A loop tryptophan is the most distinctive residue of this site on a methyltransferase type 12 domain-containing protein from Candidatus Zambryskibacteria. Nearby runs a helical stretch of hydrophobic residues and lysines. The binder has 70 residues and four helices.

Target sequence: MYSSETFYSRFAKSYAQYATTKQAYLSSVNTFIKQEAGTVKTMVDVGSGDGKRSKEIANLLGIDNFTLIDNSDGMVNLSKNIPGATILKDDISNAEFKLENKYDVVLCLWNVLSHIVFDRRVTALKNLASLVNDKGFIFLDVNNRYNAVHYGIKATLKNICKDILTPKISNGDFELNINTDQGQINTIVHIFNPNETKHLFKLAGLKVLKMEIIDYKTGEEKNNFWSGQLVYKLAKI

Starting binder: MHEEQVEQLRELIAELAESADDELRQILRNLAASVGDFTIEQFRQFIEDLESGEDDPEAFAELLRRVADQ

Structure prediction before any mutation:
């Protein structure tokens, strides 16, 4: 387990650079979605934040009207003026989540799954599946704790050893302390490993149609899970 | 340790070694080869040493050499 000081120090000191390095990765994920979605008419973005990236993806896909779902009042308010967006406040991890609409493309991007506690992950994925048309796709990415290029060899070796010898539900859970203009935010995020996601998708009735491994700094496509984050195209079984 | 765990560790550590620089790669290959010689208590101590260790590449390499030798 990383000390919270070491983990916090790495993120705090590189925060100003974070948007730049994220831009290359995020652009590559958008390109993957464009390439793999085909001709589609409807889209929903779950965990959409302020909706700006959602609009960008909708434009790439040629979609004028799309749905945004976020459980945060602040984000719903920030996204209300996005052209073409219908905004819903809802929680994809809630067992009582229900929406009648179905979509050609369901997005769950940029660590949305990582903020969902263990007990709700399968439920959240089943709710995502309930939103997709029979021939539609889910696009989802996760941070990969076996990404040695990003997290370092020492951290990755520790994660391997813990996952194999002392498996716990909390393996992959990390505290984040984020400094903002309005104070410090403390939260827990989950960083997955490749077998973990494979298992979760199976339990949720989802199959992996394609997985890409994308370098988190450069946006380069990679051929092994030691060198990137995991980006998925999923479909209902 | 169960044989399945030893083989999983050997395979994953050996694969991880190929992502490291030349010096650390060989140290990790040696560690992968020696995994079957460790008791569970020795692995628990190794994990604790990894968690408590400084982010010093030389200290990390020395820890791995010491562990891989016995």
């Amino acid at each position: 387990m990383y000390s919270s000081e070491t983990f916090y120090s790495r993120f705090a000191k590189s925060y100003a650079q974070y948007a730049t390095t994220k831009q290359a990765y995020l652009s590559s994920v958008n390109t993957f979605i464009k390439q793999e979605a085909g001709t589609v008419k409807t889209m929903v973005d779950v965990g959409s934040g302020d909706g700006k990236r959602s609009k960008e993806i909708a434009n790439l896909l040629g979609i004028d009207n799309f749905t945004l779902i976020d459980n945060s009042d602040g984000m719903v308010n920030l996204s209300k003026n996005i052209p073409g967006a219908t905004i819903l406040k809802d929680d994809i991890s809630n067992a009582e989540f229900k929406l009648e609409n179905k979509y050609d493309v369901v997005l769950c991007l940029w660590n949305v799954l990582s903020h969902i506690v263990f007990d709700r992950r399968v439920t959240a994925l089943k709710n995502l599946a309930s939103l997709v048309n029979d021939k539609g796709f889910i696009f989802l990415d996760v941070n990969n704790r076996y990404n040695a290029v990003h997290y370092g060899i020492k951290a990755t070796l520790k994660n391997i050893c813990k996952d194999i010898l002392t498996p716990k539900i909390s393996n992959g859970d990390f505290e984040l302390n984020i400094n903002t203009d309005q104070g410090q935010i403390n939260t827990i995020v989950h960083i997955f490993n490749p077998n973990e996601t494979k298992h979760l998708f199976k339990l949720a009735g989802l199959k992996v149609l394609k997985m890409e491994i994308i370098d988190y700094k450069t946006g380069e496509e990679k051929n092994n899970f030691w060198s990137g984050q995991l980006v998925y195209k999923l479909a209902k079984i | 340790m169960h044989e399945e765990q030893v083989e999983q560790l050997r395979e994953l550590i050996a694969e991880l070694a190929e992502s490291a620089d030349d010096e650390l790669r060989q140290i990790l290959r040696n560690l992968a080869a020696s995994v079957g010689d460790f008791t569970i208590e020795q692995f628990r101590q190794f994990i604790e040493d990894l968690e408590s260790g400084e982010d010093d590449p030389e200290a990390f390499a020395e820890l791995l050499r010491r562990v891989a030798d016995q």

Every structure here, and every gain, loss or tie, is computed rather than measured. The tryptophan is W226; residues numbered above 70 are the target's, and the rest are the binder's. Each variant is built from and compared with the current lead, initially the starting binder.

## Variant 1

What does Q8E, in helix 1, do?

Prediction: It scores about level with the current lead and is not kept. Glutamate rests against I164 as glutamine does, so this contact seems indifferent to the added charge.

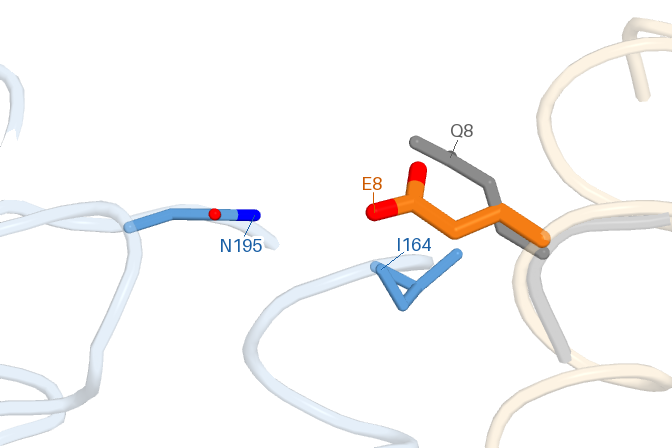
Q8E near I164 and N195, with the old side chain gray, the new one orange and target residues blue. These views use one predicted model apiece and draw its polar contacts as dashes; the description keeps to bonds found in a majority of the models.

## Variant 2

How does L64F, in helix 4, fare?

Prediction: This swap scores below the current lead. Leucine grazes L157, whereas phenylalanine makes no lasting contact with the target. E15 also loses its hydrogen bond to W226, and L16 and A20 lose hydrophobic contacts, so the ring may disturb the binder's own packing.

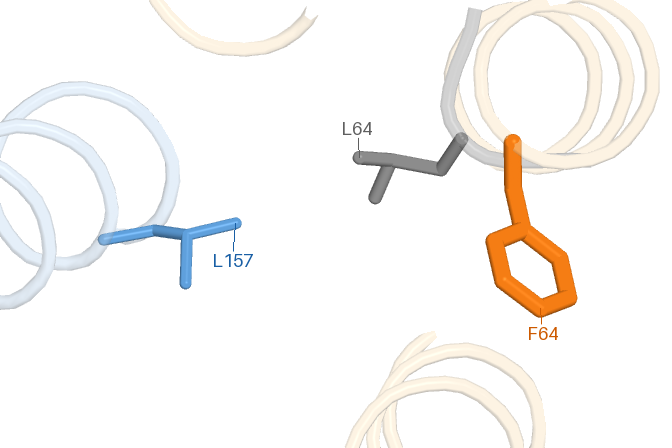
L64F beside target L157.

## Variant 3

What follows from L28K, E51A, E54K and F60Y together?

Prediction: The variant scores far below the current lead. No reliable complex emerges. E51A removes a salt bridge partner for K162, while L28K puts charge near I153 and L157. Either could hurt, but the four swaps cannot be separated.

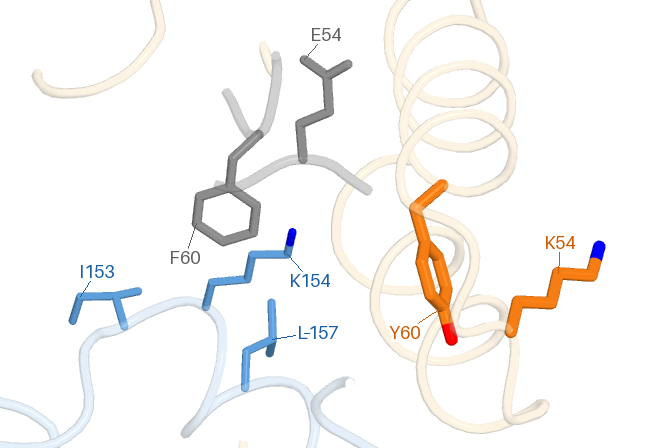
F60Y and E54K laid onto the earlier pose, with I153, K154 and L157.

## Variant 4

Where do Q5K, S19D and F43L leave the design?

Prediction: They leave it scoring below the current lead. K5 still touches I164 but lacks glutamine's hydrogen bond to that residue's backbone, and its contact with L165. D19 meets W226, and L43 takes over phenylalanine's contact with L165. The missing bond is one plausible cost.

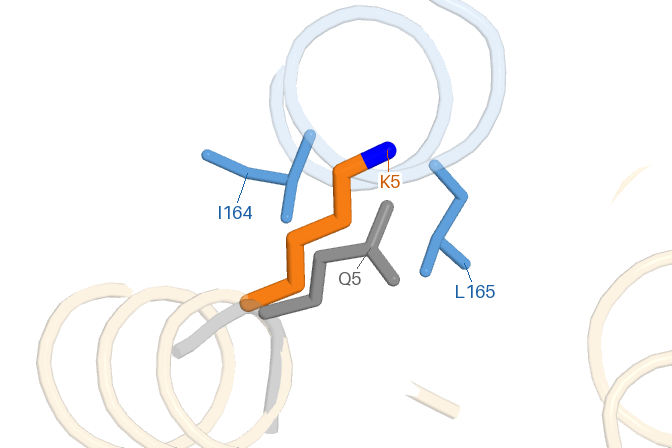
Q5K beside I164 and L165.

## Variant 5

What is the effect of S19V, in helix 1?

Prediction: It scores above the current lead and replaces it. Serine only brushes I153 and W226, while valine settles against W226. A small, branched hydrocarbon probably covers the tryptophan ring better than a hydroxyl group does.

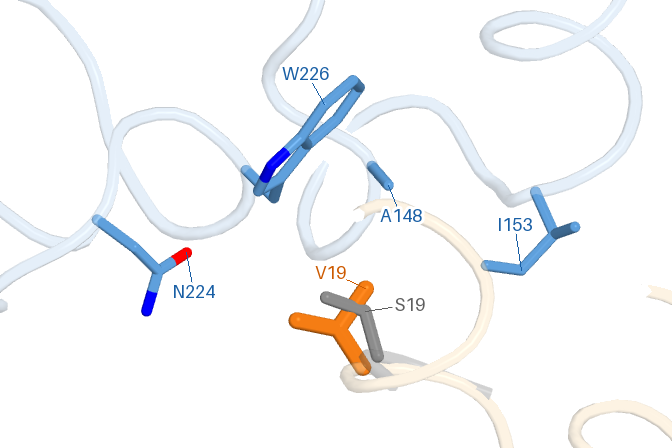
S19V among A148, I153, N224 and W226.

## Variant 6

How do M1F, L9I and F60Y compare?

Prediction: The trio scores far below the current lead. F1 retains the contact with L165, and I9 trades C161 for I160. Y60 holds only K154, whereas phenylalanine also reaches I153 and L157. Its hydroxyl may suit that hydrophobic patch poorly, though the swap is not isolated.

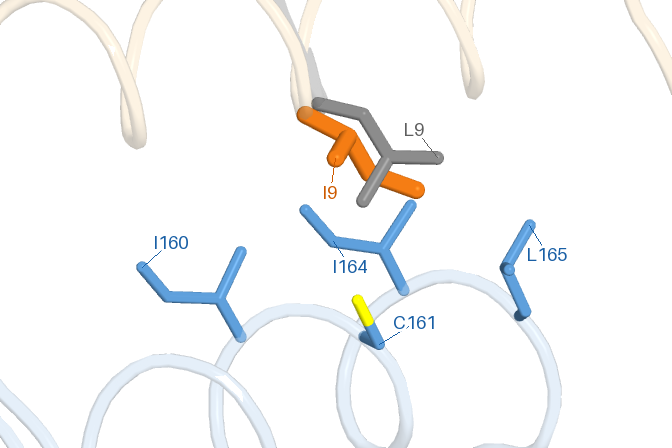
L9I with I160, C161, I164 and L165.

## Variant 7

What happens with Q8E, L12M and E15S, all in helix 1?

Prediction: This variant scores above the current lead, and all three swaps carry forward. M12 keeps leucine's contacts with I160, I164 and W226 and adds Y146 and F225, plausibly because a long, flexible side chain can fit among aromatic rings. S15 hydrogen-bonds to W226 as glutamate does, and E8 stays on I164. Q8E alone is neutral in variant 1, which points to the other two without separating them.

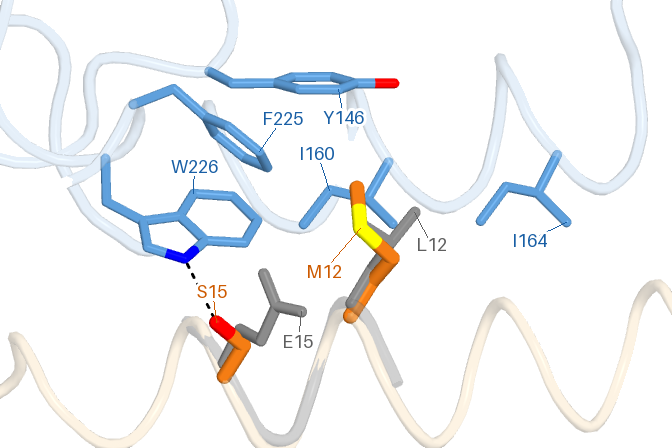
L12M and E15S with Y146, I160, I164, F225 and W226.

## Variant 8

What comes of A20G, in the loop after helix 1?

Prediction: The single swap scores far below the current lead. Alanine's light touch on I153 disappears and the binder repositions, with M12 leaving W226 and L24 leaving I153. So slight a contact hardly explains the drop; glycine may loosen the loop that positions these neighbours.

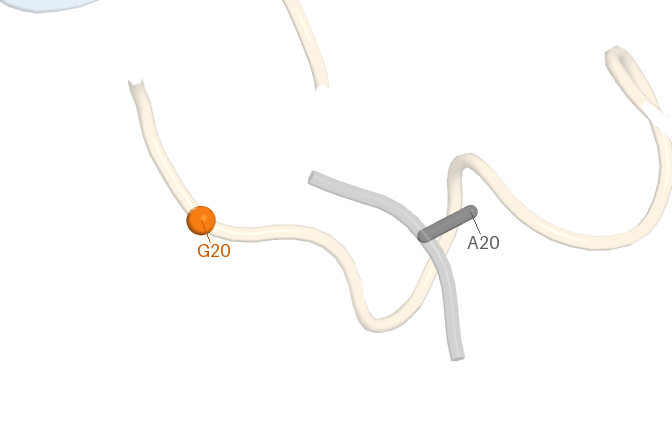
A20G, with the old binder laid onto the new pose and no target residue close enough to draw.

## Variant 9

How does the design respond to E8Y, V19H and L24I?

Prediction: It scores below the current lead. Y8 adds a hydrogen bond to N195 and H19 one to N224, and both keep their old partners. I24, however, only skims I153, which leucine contacts fully. The new polar bonds may not make up for poorer hydrophobic packing.

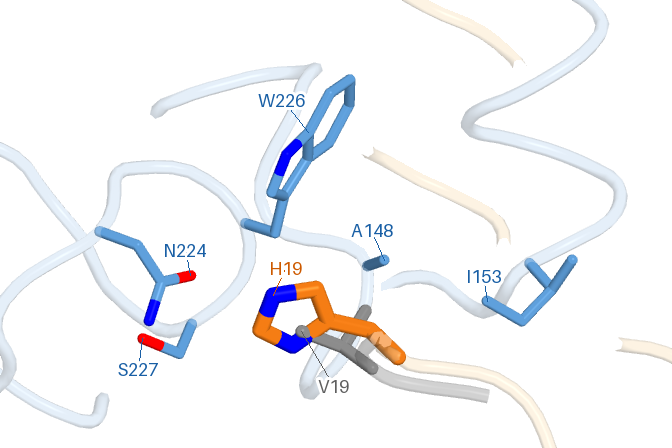
V19H among A148, I153, N224, W226 and S227.

## Variant 10

What do A20F, L31Y and L50I bring?

Prediction: Together they score far below the current lead. F20 reaches A148 and I153, and Y31 grazes C161 instead of L157. I50 touches K154 in place of leucine's L157 and K158, and F46 also loses L157. Uncovering that central target leucine may outweigh what F20 adds.

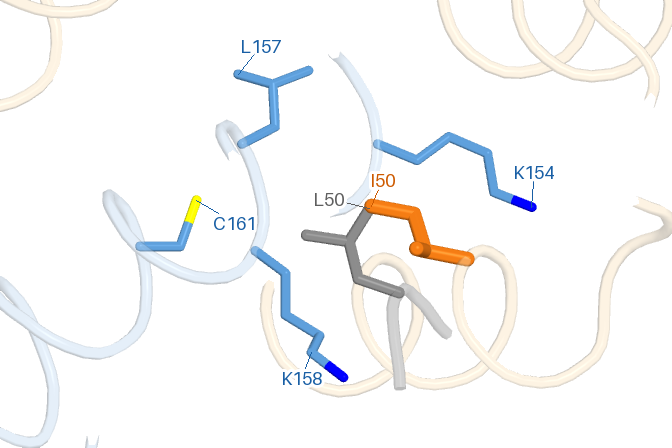
L50I with K154, L157, K158 and C161.

## Variant 11

What is the result of L16K, D55N and L64T?

Prediction: The result scores far below the current lead, and the binder cannot be placed with confidence. L16 normally lies against I153, T156, L157 and W226, where a charge is likely costly to bury. D55N also removes the charge that pairs with K154.

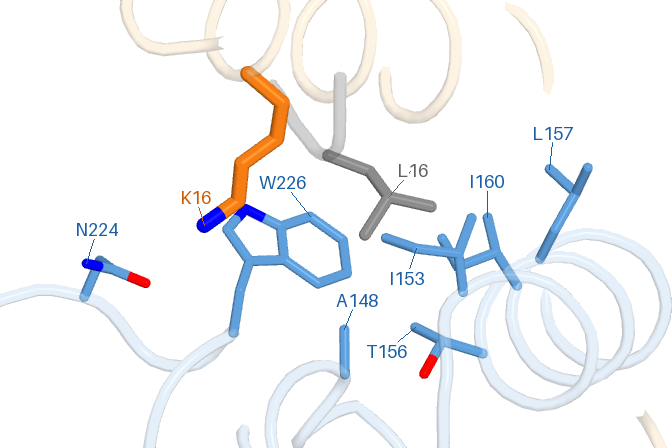
L16K laid onto the earlier pose, amid I153, T156, L157 and W226.

## Variant 12

How do L9K, F43D and L50G turn out?

Prediction: They score far below the current lead, with no dependable binding arrangement. L9 and F43 both cover L165, and L50 covers L157. Replacing them with two charges and a glycine probably strips away much of the hydrophobic face.

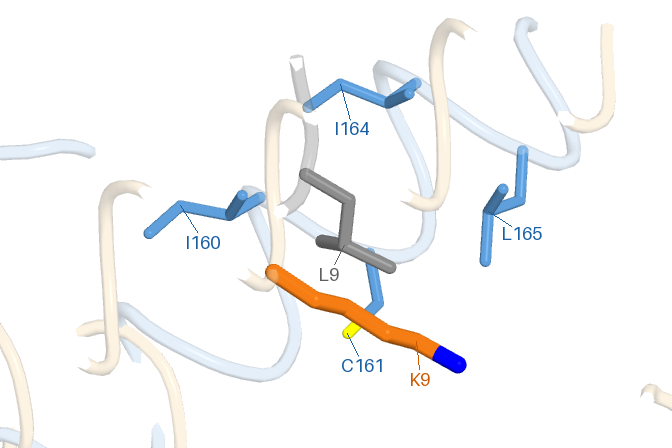
L9K laid onto the earlier pose, with I160, C161, I164 and L165.

## Variant 13

What about I13M, S15F, L24F and D55Y?

Prediction: This set scores far below the current lead and yields no trustworthy complex. S15F removes the hydroxyl available to bond with W226, and D55Y the salt bridge to K154. Larger side chains at 13 and 24 could also crowd L157 and I153.

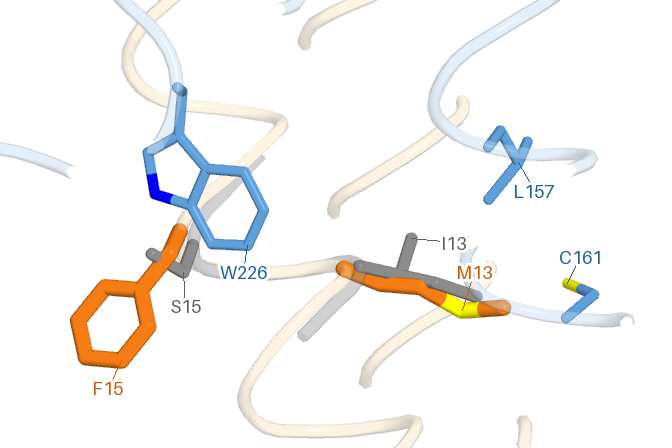
S15F and I13M near L157, C161 and W226.

## Variant 14

Where does the combination of E8Y, L24F and G53N land?

Prediction: It scores far below the current lead. Y8 again bonds to N195, and N53 preserves the backbone hydrogen bond to K154. F24 merely brushes I153, while F60 loses I153 and L50 loses L157. As in variant 9, replacing L24 accompanies thinner coverage of I153, but both variants also contain E8Y.

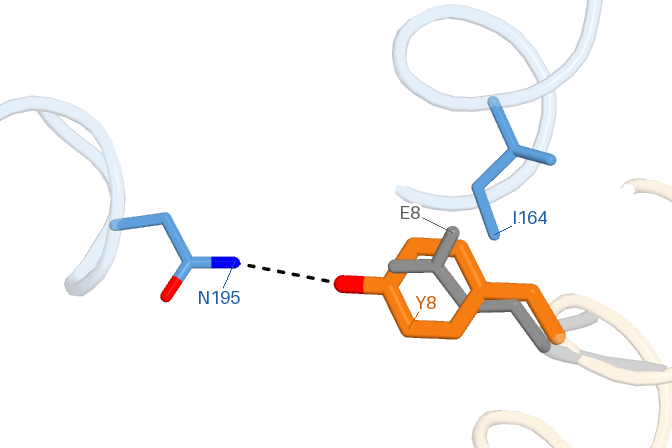
E8Y with I164 and N195.

## Variant 15

What do Q5I, S15D and F60D do?

Prediction: The variant scores far below the current lead. I5 cannot make glutamine's hydrogen bond to the I164 backbone, though D15 keeps the bond to W226. D60 forms a salt bridge with K154 but gives up I153 and L157, and the binder sits differently. An ion pair seems a poor exchange for that hydrophobic cover.

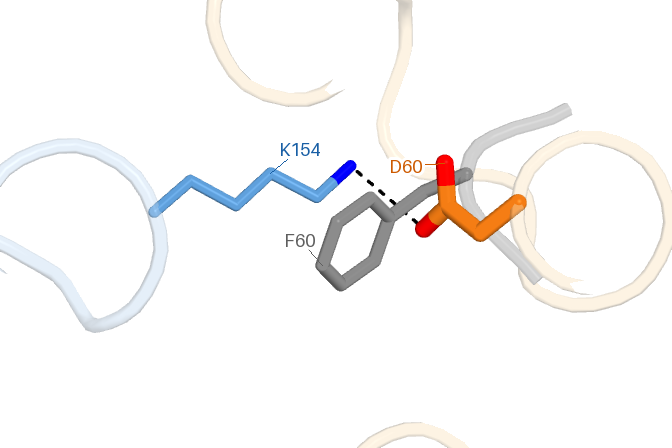
F60D beside K154, with the old binder laid onto the new pose.

## Variant 16

How do M1I, L16H, L31Y and F46V perform?

Prediction: These swaps score far below the current lead, leaving the binder's placement uncertain. L16H puts a polar ring in the hydrophobic hollow between I153, L157 and W226. F46V shrinks the side chain that spans L157 and C161. Both are plausible causes.

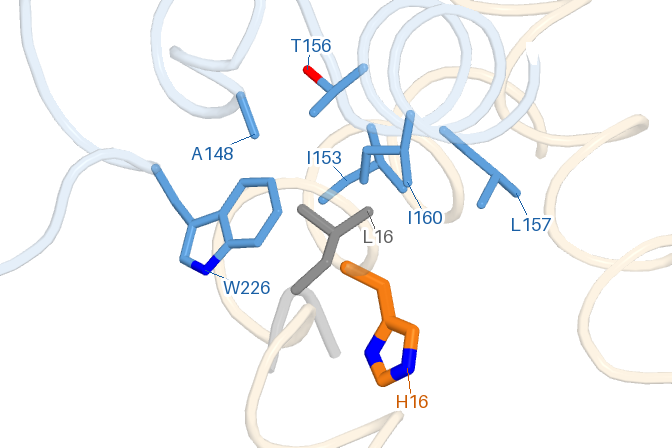
L16H laid onto the earlier pose, amid I153, T156, L157 and W226.

## Variant 17

What follows from Q5E, L9K, I13L and L50A?

Prediction: The design scores far below the current lead, and no convincing complex forms. As in variant 12, lysine replaces the leucine facing C161, I164 and L165, while position 50 shortens beside L157 and K158. The recurrence casts suspicion on both changes without isolating either.

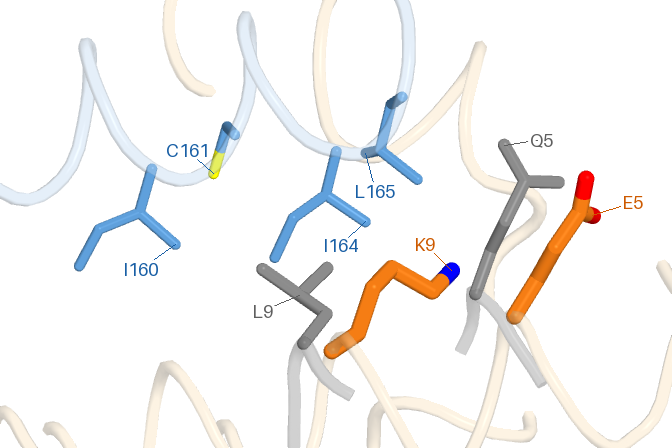
L9K and Q5E laid onto the earlier pose, with I160, C161, I164 and L165.

## Variant 18

What is the effect of F38L, I40R, F43L and R44E, in and just before helix 3?

Prediction: The variant scores above the current lead and takes its place. Unlike isoleucine, R40 reaches the target, lying against L165 and hydrogen-bonding to its backbone. L43 maintains its contact with L165, I47 gains K162, and positions 38 and 44 stay out of regular contact. Arginine's reach is an attractive explanation, but no variant tests it alone.

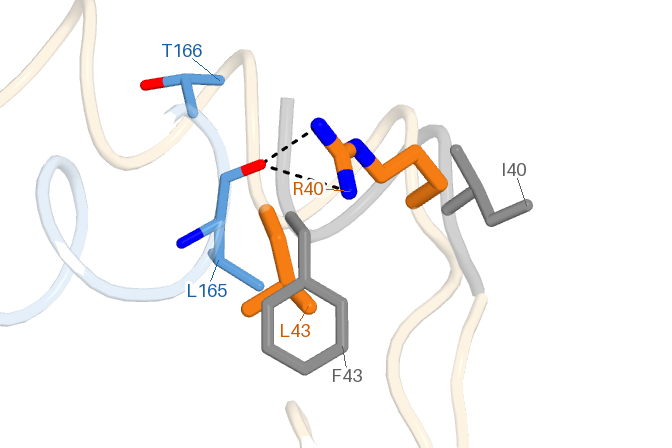
I40R and F43L near L165 and T166.

## What this target wants

Variant 18 is the best design overall. It carries Q8E, L12M, E15S, S19V, F38L, I40R, F43L and R44E, scores far above the starting binder, and has a confidently predicted interface.

Final binder: MHEEQVEELREMIASLAEVADDELRQILRNLAASVGDLTREQLEQFIEDLESGEDDPEAFAELLRRVADQ

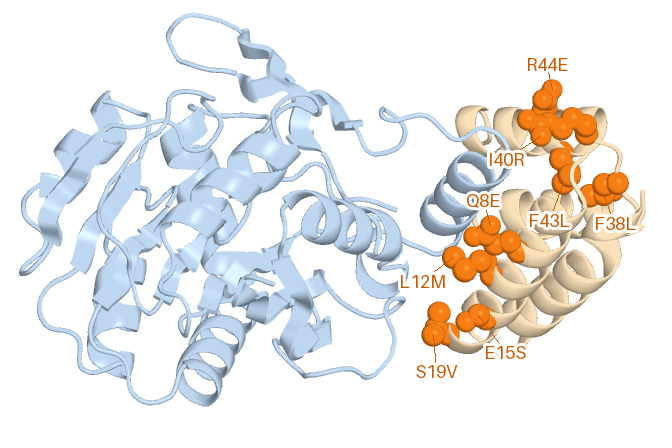
The whole final complex, with the target pale blue, the binder pale orange and side chains that differ from the start as orange spheres.

The predictions favor a continuous hydrophobic face along the target's helical stretch: L16, L24 and F60 on I153; I13, L16, F46, L50 and F60 on L157; and L9, L43 and I47 toward C161 and L165. Around W226 they favor valine at 19, a gain shown alone, and flexible methionine at 12 paired with a hydrogen-bonding serine at 15.

Polar groups belong at the edges in these models. Q5 and R40 bond to the backbone of I164 and L165, while acidic E51 and D55 pair with K162 and K154.

The predictions argue against glycine at 20 and phenylalanine at 64. With less certainty, since the swaps come in groups, they also disfavor charged or polar residues at 9, 16 and 60, replacing L24 or L50, and trading hydrophobic coverage for an extra hydrogen bond or salt bridge.